Biochemist: Our nanobody covers a patch of arginine-rich helices and a neighbouring strand on a TonB C-terminal domain-containing protein from Myxococcia.

The target is: MGGGIPRASAAMAVALLALGTAGAAAAGSSGQLDAFVVRETIRKDLPRIHRCYESALRDEPELAGKVSVRFAVLRKGHVQAVQVIENTTGNPAVERCVARVVSAIQFPSRRTGKSLRFTFPFVFAPQD

The starting nanobody is: QVQLVESGGGLVQPGGSLRLSCAASGFTISDAYMGWYRQAPGKQRELVARFLTGFPSEYADSVKGRFTISGDNAKNTVYLQMNSLKPEDTAVYYCNANAVTGGGTPSVKKYWGQGTQVTVSS

Folding the sequences together gives this model.
């Protein structure tokens, strides 16, 4: 629960809901420590998420909104159980693209622990 | 019903080429994150290449410049062109798909093919 979560290039506001279980410290549950690892891992893939939005802007130049994705992170860092739970952009192609990208994110491995579940909002707003 | 059927494996000399195919049914490859993985005896399965329509393809460092992944939406098929093959490329190659399913609340399911053997031997 440290300071604010930085916005993505697509003006992303981040709200992390993590249901942590006892495990190795590096990639734990919610709270400030877990939010940091999740945020930094996702930050590395934000260019791919942004490209989902950029691709849609070609056909819908004023597209804006939020795609919230729920997913599980296994001990070895693989993502499972990806589900879009909210899409206020109104654009089905954006939410499908975001879901595909999230499904391929590789989180750091943990030495022990159960799968962790997260909900991550990807916020898209026009630039300039 | 989703199926991924790999083909194109075989025995080839070092320096040779093969083209693997992964024919998909039950979903459209443009709605999936497609990939090739390989597993040599006694080793963990490793990523070789990944393909997502509209994105630059990704490659393992060990195959960059030698392998090319591509897709043909009309045939619903993903290919792996493997050039300059080395004995170290010997493995079972698996097609993988992370396919979006569902209409109103999309989710992603992961599918694997049965694998095709590639053997590079002098």
């Amino acid at each position: 629960m440290g300071g604010g979560i930085p916005r993505a290039s697509a003006a992303m506001a981040v709200a992390l809901l993590a249901l942590g279980t006892a495990g190795a410290a590096a990639a734990g549950s919610s709270g400030q420590l877990d939010a940091f690892v999740v945020r930094e891992t996702i930050r590395k893939d934000l260019p791919r998420i942004h490209r989902c939005y950029e691709s849609a802007l070609r056909d819908e130049p004023e597209l804006a909104g939020k795609v919230s994705v729920r997913f599980a992170v296994l001990r070895k860092g693989h993502v499972q159980a990806v589900q879009v739970i909210e899409n206020t952009t109104g654009n089905p192609a954006v939410e499908r693209c975001v879901a595909r990208v999230v499904s391929a994110i590789q989180f750091p491995s943990r030495r022990t622990g159960k799968s962790l579940r997260f909900t991550f909002p990807f916020v898209f707003a026009p630039q300039d | 019903q989703v199926q991924l059927v790999e083909s194109g494996g075989g025995l080839v000399q070092p320096g040779g080429s093969l083209r693997l195919s992964c024919a998909a049914s039950g979903f459209t490859i443009s709605d999936a994150y497609m990939g090739w993985y390989r597993q040599a005896p006694g080793k963990q399965r490793e990523l070789v290449a990944r393909f997502l329509t509209g994105f630059p393809s990704e490659y393992a460092d060990s195959v960059k410049g030698r392998f090319t992944i591509s897709g043909d939406n009309a045939k619903n098929t993903v290919y792996l062109q493997m050039n300059s093959l080395k004995p170290e490329d010997t493995a079972v190659y698996y097609c993988n798909a992370n396919a979006v399913t569902g209409g109103g609340t999309p989710s992603v399911k992961k599918y694997w093919g049965q694998g095709t053997q590639v053997t590079v031997s002098s």

How do they meet?

Structural biologist: CDR1 and CDR2 face the helices, while CDR3 also pairs with the strand, backbone to backbone. All structures and binding effects here are predicted, not measured. Numbering is sequential along each chain, not an antibody scheme.

Biochemist: Binder Phe55, in CDR2, rests against target Arg48, Arg51 and Cys97. Is tryptophan in place of Phe55 an upgrade?

Structural biologist: No, a large predicted downgrade. No reliable bound arrangement emerges, so I can only infer that the larger ring fits this site poorly.

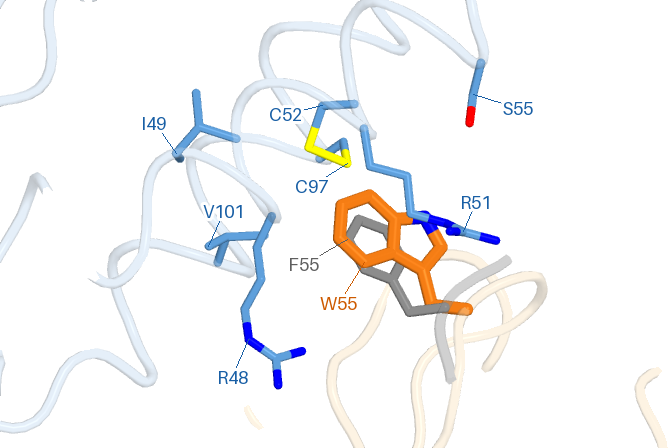
Tryptophan (orange) in place of Phe55 (gray), overlaid on the earlier pose near target Arg48, Arg51 and Cys97 (blue). In every panel, a dashed line is a polar contact in that particular model; the description keeps to bonds found in a majority of the models.

Biochemist: Take phenylalanine in place of Tyr33, serine in place of Thr105 and lysine in place of Pro106. In CDR1, Tyr33 hydrogen-bonds to target Arg48. In CDR3, Thr105 grazes the strand and Pro106 pairs with target Val84. What does this do to binding?

Structural biologist: It sharply weakens predicted binding, leaving the placement uncertain. Losing the tyrosine hydroxyl may matter, but no swap is isolated.

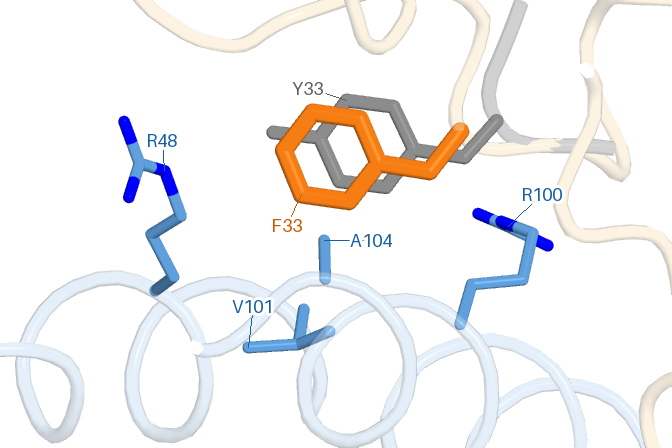
Phenylalanine in place of Tyr33, near target Arg48, Val101 and Ala104.

Biochemist: Binder Ser107, in CDR3, leans on target Gln83. Does glycine in its place strengthen or weaken the complex?

Structural biologist: Weakens it greatly in the model, with no dependable contacts to inspect. Perhaps glycine loosens this particular version of the loop.

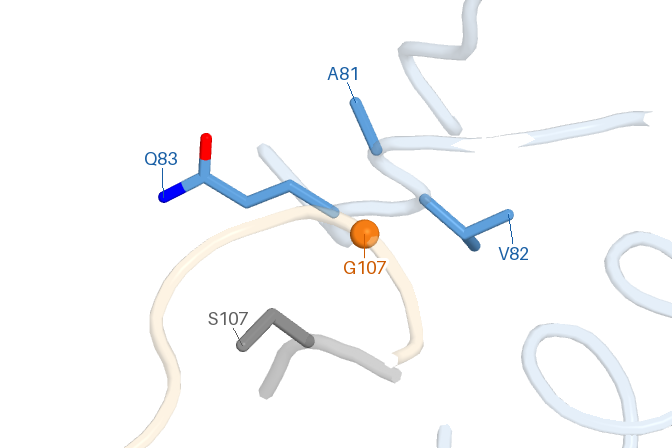
Glycine in place of Ser107, overlaid near target Val82 and Gln83.

Biochemist: Now tryptophan in place of both Phe55 and Glu58, with phenylalanine in place of Thr105 by the strand. Phe55 touches target Arg48, and Glu58 forms a salt bridge with it. Does this mutant weaken binding?

Structural biologist: Yes, predicted binding falls steeply, with no convincing complex. Tryptophan at 55 is already harmful alone, and removing the salt bridge could add to that.

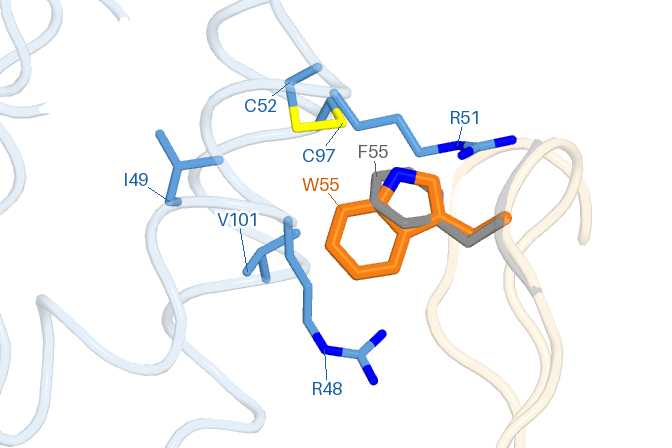
Tryptophan in place of Phe55, overlaid near target Arg48, Arg51 and Cys97.

Biochemist: Binder Val100, in CDR3, lies against target Arg96 and Arg100. Is arginine in place of Val100 an upgrade?

Structural biologist: No, a major computed downgrade. Its contacts are uncertain, but a positive charge beside two arginines would plausibly be repelled.

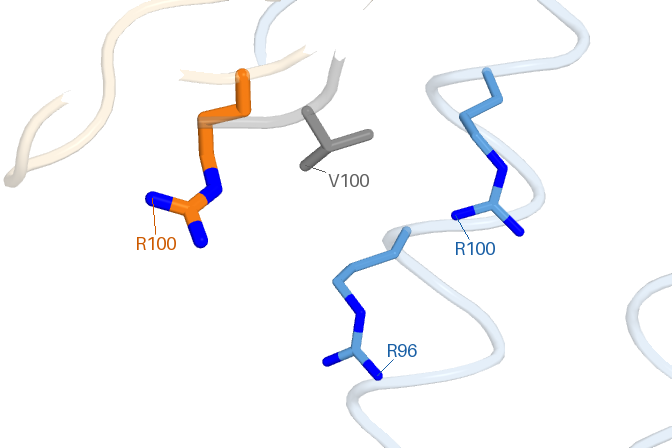
Arginine in place of binder Val100, overlaid near target Arg96 and Arg100.

Biochemist: What does tyrosine in place of Phe55, the ring against target Arg48, Arg51 and Cys97, do to binding?

Structural biologist: It is predicted to weaken binding severely, and gives no trustworthy pose. Even an added hydroxyl may be too bulky or too polar there.

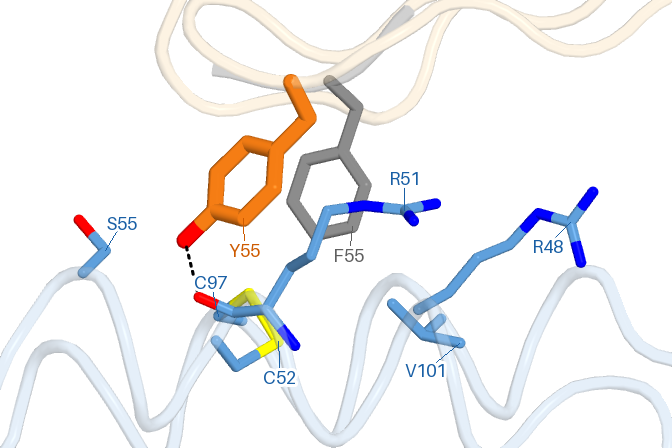
Tyrosine in place of Phe55, near target Arg51, Cys52 and Cys97.

Biochemist: Consider phenylalanine in place of Leu52, arginine in place of Gly54 and glycine in place of Ser107. Leu52 touches target Arg100, Gly54's backbone hydrogen-bonds to target Arg51, and Ser107 meets target Gln83. Is the complex stronger or weaker?

Structural biologist: Much weaker, by prediction, with no clear placement. Bulk and positive charge in CDR2 may suit those arginines poorly, though glycine at 107 already hurts by itself.

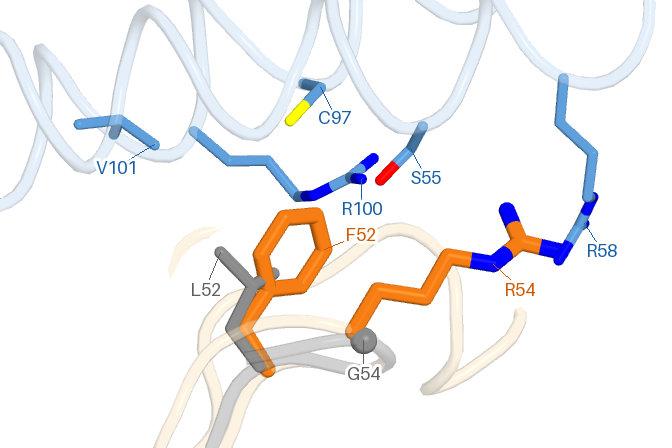
Arginine in place of Gly54 and phenylalanine in place of Leu52, overlaid near target Arg58, Cys97 and Arg100.

Biochemist: Next is glycine in place of both Phe55 and Pro56, with isoleucine in place of Thr105. Phe55 presses on target Arg48 and Arg51, Pro56 only brushes them, and Thr105 skims the strand. Does that weaken binding?

Structural biologist: Yes, heavily in the model, which finds no settled complex. Two glycines probably cost CDR2 both packing and stiffness, although the swaps aren't separated.

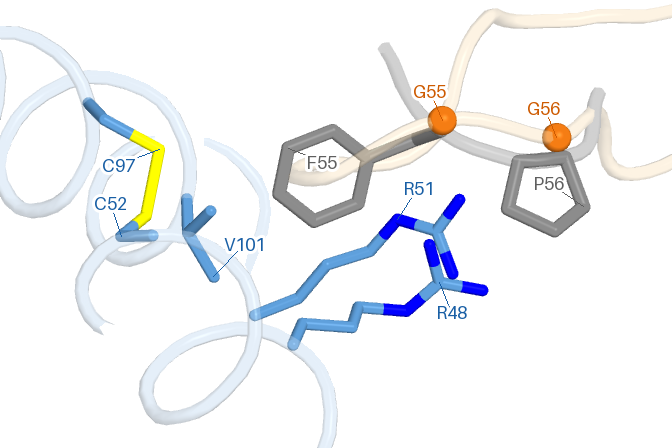
Glycines in place of Phe55 and Pro56, overlaid near target Arg48, Arg51 and Cys97.

Biochemist: How about isoleucine in place of Arg50, leucine in place of Thr105 and tryptophan in place of Val108? Arg50 hydrogen-bonds to target Ala104's backbone, Thr105 grazes the strand, and Val108 nestles against target Val82, Ala99 and Ser103. An upgrade?

Structural biologist: No, a steep predicted downgrade. There are no reliable contacts to explain it, but tryptophan may overfill the valine's niche, and isoleucine cannot make the arginine's hydrogen bond.

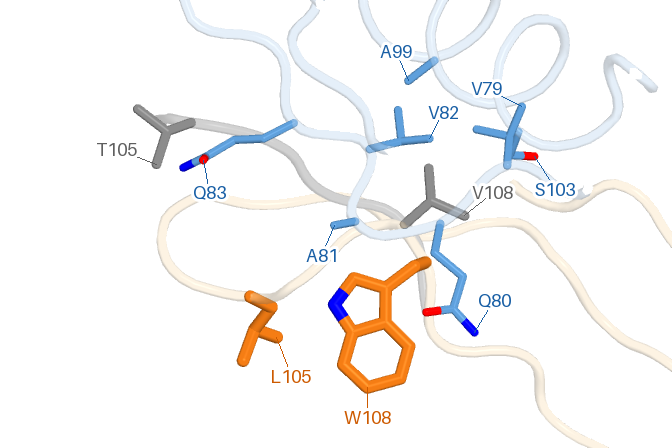
Tryptophan in place of Val108 and leucine in place of Thr105, overlaid near target Val82, Gln83 and Ala99.

Biochemist: Take leucine in place of Thr105, serine in place of Pro106 and glycine in place of Ser107. Thr105 brushes target Gln83 and Val84, Pro106 contacts target Val84 and Glu95, and Ser107 leans on Gln83. What happens to binding?

Structural biologist: Predicted binding strengthens greatly, and this mutant becomes the working design. Leu105 lies against target Val84 and Ile85, and its backbone hydrogen-bonds to Gln83. Ser106 keeps the backbone pairing with Val84 and adds hydrogen bonds to target Gln83 and Glu95. Gly107 makes little contact, while binder Asn98 gains a bond to target Ser103's backbone.

Leucine offers a larger nonpolar surface, and serine has a hydroxyl and backbone NH that proline lacks. Either could help, but the credit belongs to the set. Glycine at 107 hurts alone, so its effect seems to depend on its neighbours.

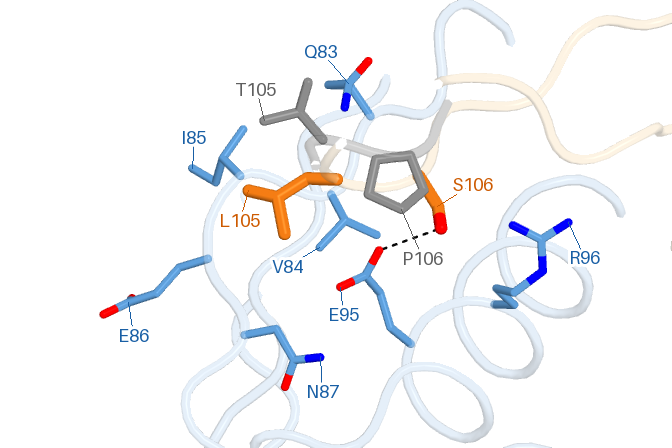
Serine in place of Pro106 and leucine in place of Thr105, near target Gln83, Val84, Ile85 and Glu95.

Biochemist: In that working design, binder Leu52 rests on target Arg100. Does arginine in place of Leu52 strengthen or weaken the complex?

Structural biologist: Weakens it markedly in the prediction, with no credible pose. A long, positive side chain probably crowds or repels the target arginine.

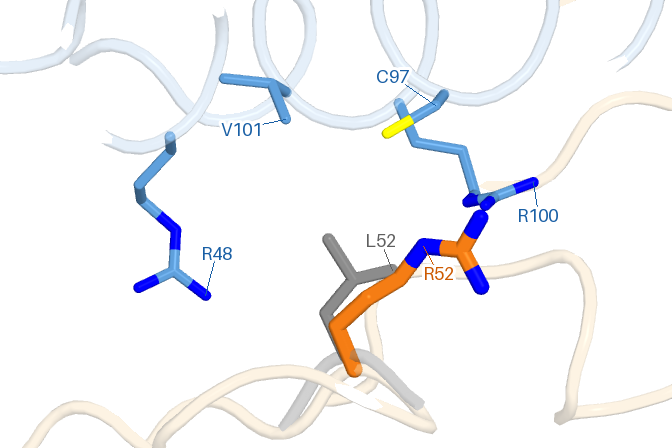
Arginine in place of Leu52, overlaid near target Arg48 and Arg100.

Biochemist: Now arginine in place of Tyr33, phenylalanine in place of Leu52 and leucine in place of Ser106. Tyr33 contacts target Arg48, Arg100, Val101 and Ala104, Leu52 also meets Arg100, and Ser106 bonds to target Gln83, Val84 and Glu95. Does this weaken binding?

Structural biologist: Yes, a large loss is expected, and the arrangement is unresolved. Charge repulsion, crowding and loss of the serine hydroxyl are all possible causes.

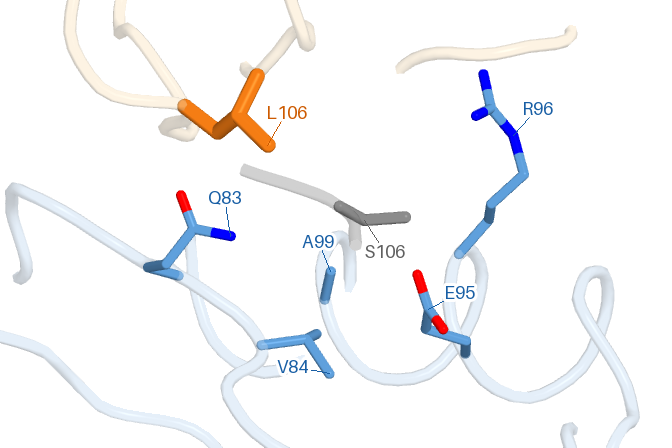
Leucine in place of Ser106, overlaid near target Gln83, Val84 and Glu95.

Biochemist: Is alanine in place of Leu52, which sits against target Arg100, an upgrade?

Structural biologist: Yes, a large predicted upgrade, and it joins the working design. Alanine hardly reaches Arg100, which now hydrogen-bonds to binder Thr53's backbone and loses its salt bridge with binder Asp31. The smaller side chain may let that arginine settle against CDR2, which fits the poor showing of mutants with bigger residues here.

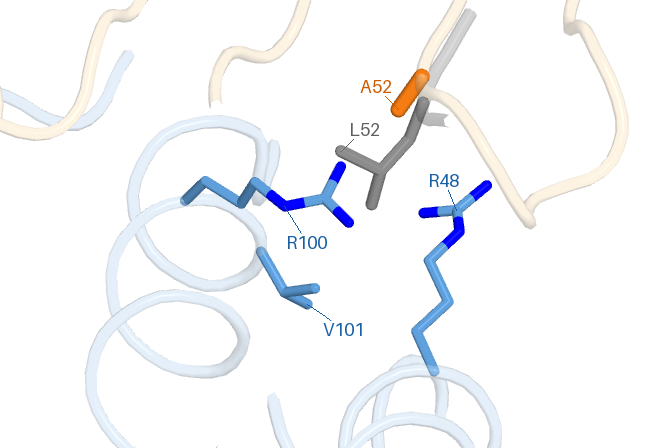
Alanine in place of Leu52, near target Arg48, Arg100 and Val101.

Biochemist: Binder Pro56 just grazes target Arg51. What does tyrosine in its place do to binding?

Structural biologist: It weakens modelled binding drastically, leaving no dependable pose. So slight a contact doesn't explain that; proline may instead hold CDR2 in shape.

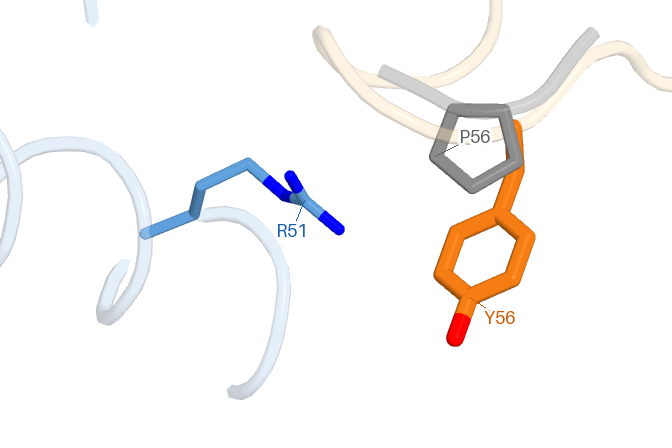
Tyrosine in place of Pro56, overlaid near target Arg51.

Biochemist: Binder Phe55 now touches target Arg48, Arg51, Cys97, Arg100 and Val101. Does glutamate in its place strengthen or weaken the complex?

Structural biologist: Weakens it greatly, as computed. Glutamate forms a salt bridge with Arg48 but gives up the ring's other contacts, and binder Tyr33 shifts its packing from target Val101 to Arg100. Apparently, complementary charge cannot replace the ring's broad nonpolar contact.

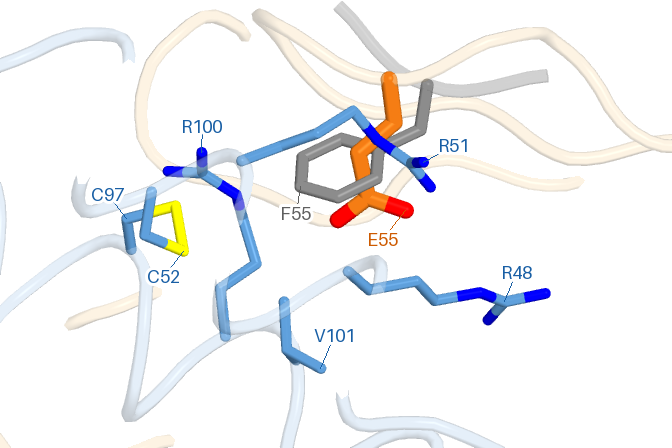
Glutamate in place of Phe55, near target Arg48, Arg51, Cys97 and Arg100.

Biochemist: Consider proline in place of Ser106, serine in place of Gly107 and isoleucine in place of Val108. Ser106 bonds to target Gln83, Val84 and Glu95, Gly107 skims the strand, and Val108 fits against target Val82, Ala99 and Ser103. Does this weaken binding?

Structural biologist: Yes, substantially in the prediction, with no secure placement. Proline cannot donate serine's hydrogen bonds, and isoleucine may crowd its niche, but I can't divide the blame.

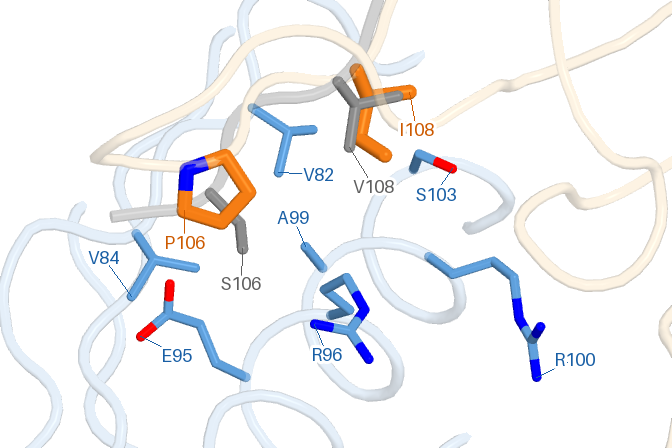
Isoleucine in place of Val108 and proline in place of Ser106, near target Val82, Val84, Glu95 and Ala99.

Biochemist: Which design comes out best overall?

Structural biologist: The one carrying Ala52, Leu105, Ser106 and Gly107. It is predicted to bind far better than the starting nanobody, with a confidently modelled interface.

Its sequence is: QVQLVESGGGLVQPGGSLRLSCAASGFTISDAYMGWYRQAPGKQRELVARFATGFPSEYADSVKGRFTISGDNAKNTVYLQMNSLKPEDTAVYYCNANAVTGGGLSGVKKYWGQGTQVTVSS

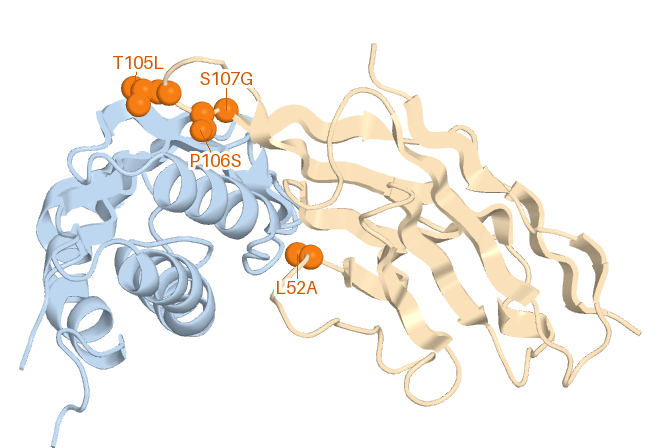
The whole final complex, with the target pale blue, the binder pale orange and the changed side chains as orange spheres.

Biochemist: So what does this target want from a binder?

Structural biologist: On the helices, the predictions favor phenylalanine at binder position 55, a small residue at 52 and proline at 56. The target's arginines take salt bridges from binder Asp31 and Glu58, a hydrogen bond from Tyr33 and nonpolar contact from Val100.

Along the strand, they favor backbone pairing through binder positions 106 and 108, with nonpolar leucine at 105, hydrogen-bonding serine at 106 and glycine at 107 taken together, and compact valine retained at 108.

They argue against positive charge at binder positions 52 and 100, extra bulk in CDR2, and trading Phe55's packing for a salt bridge.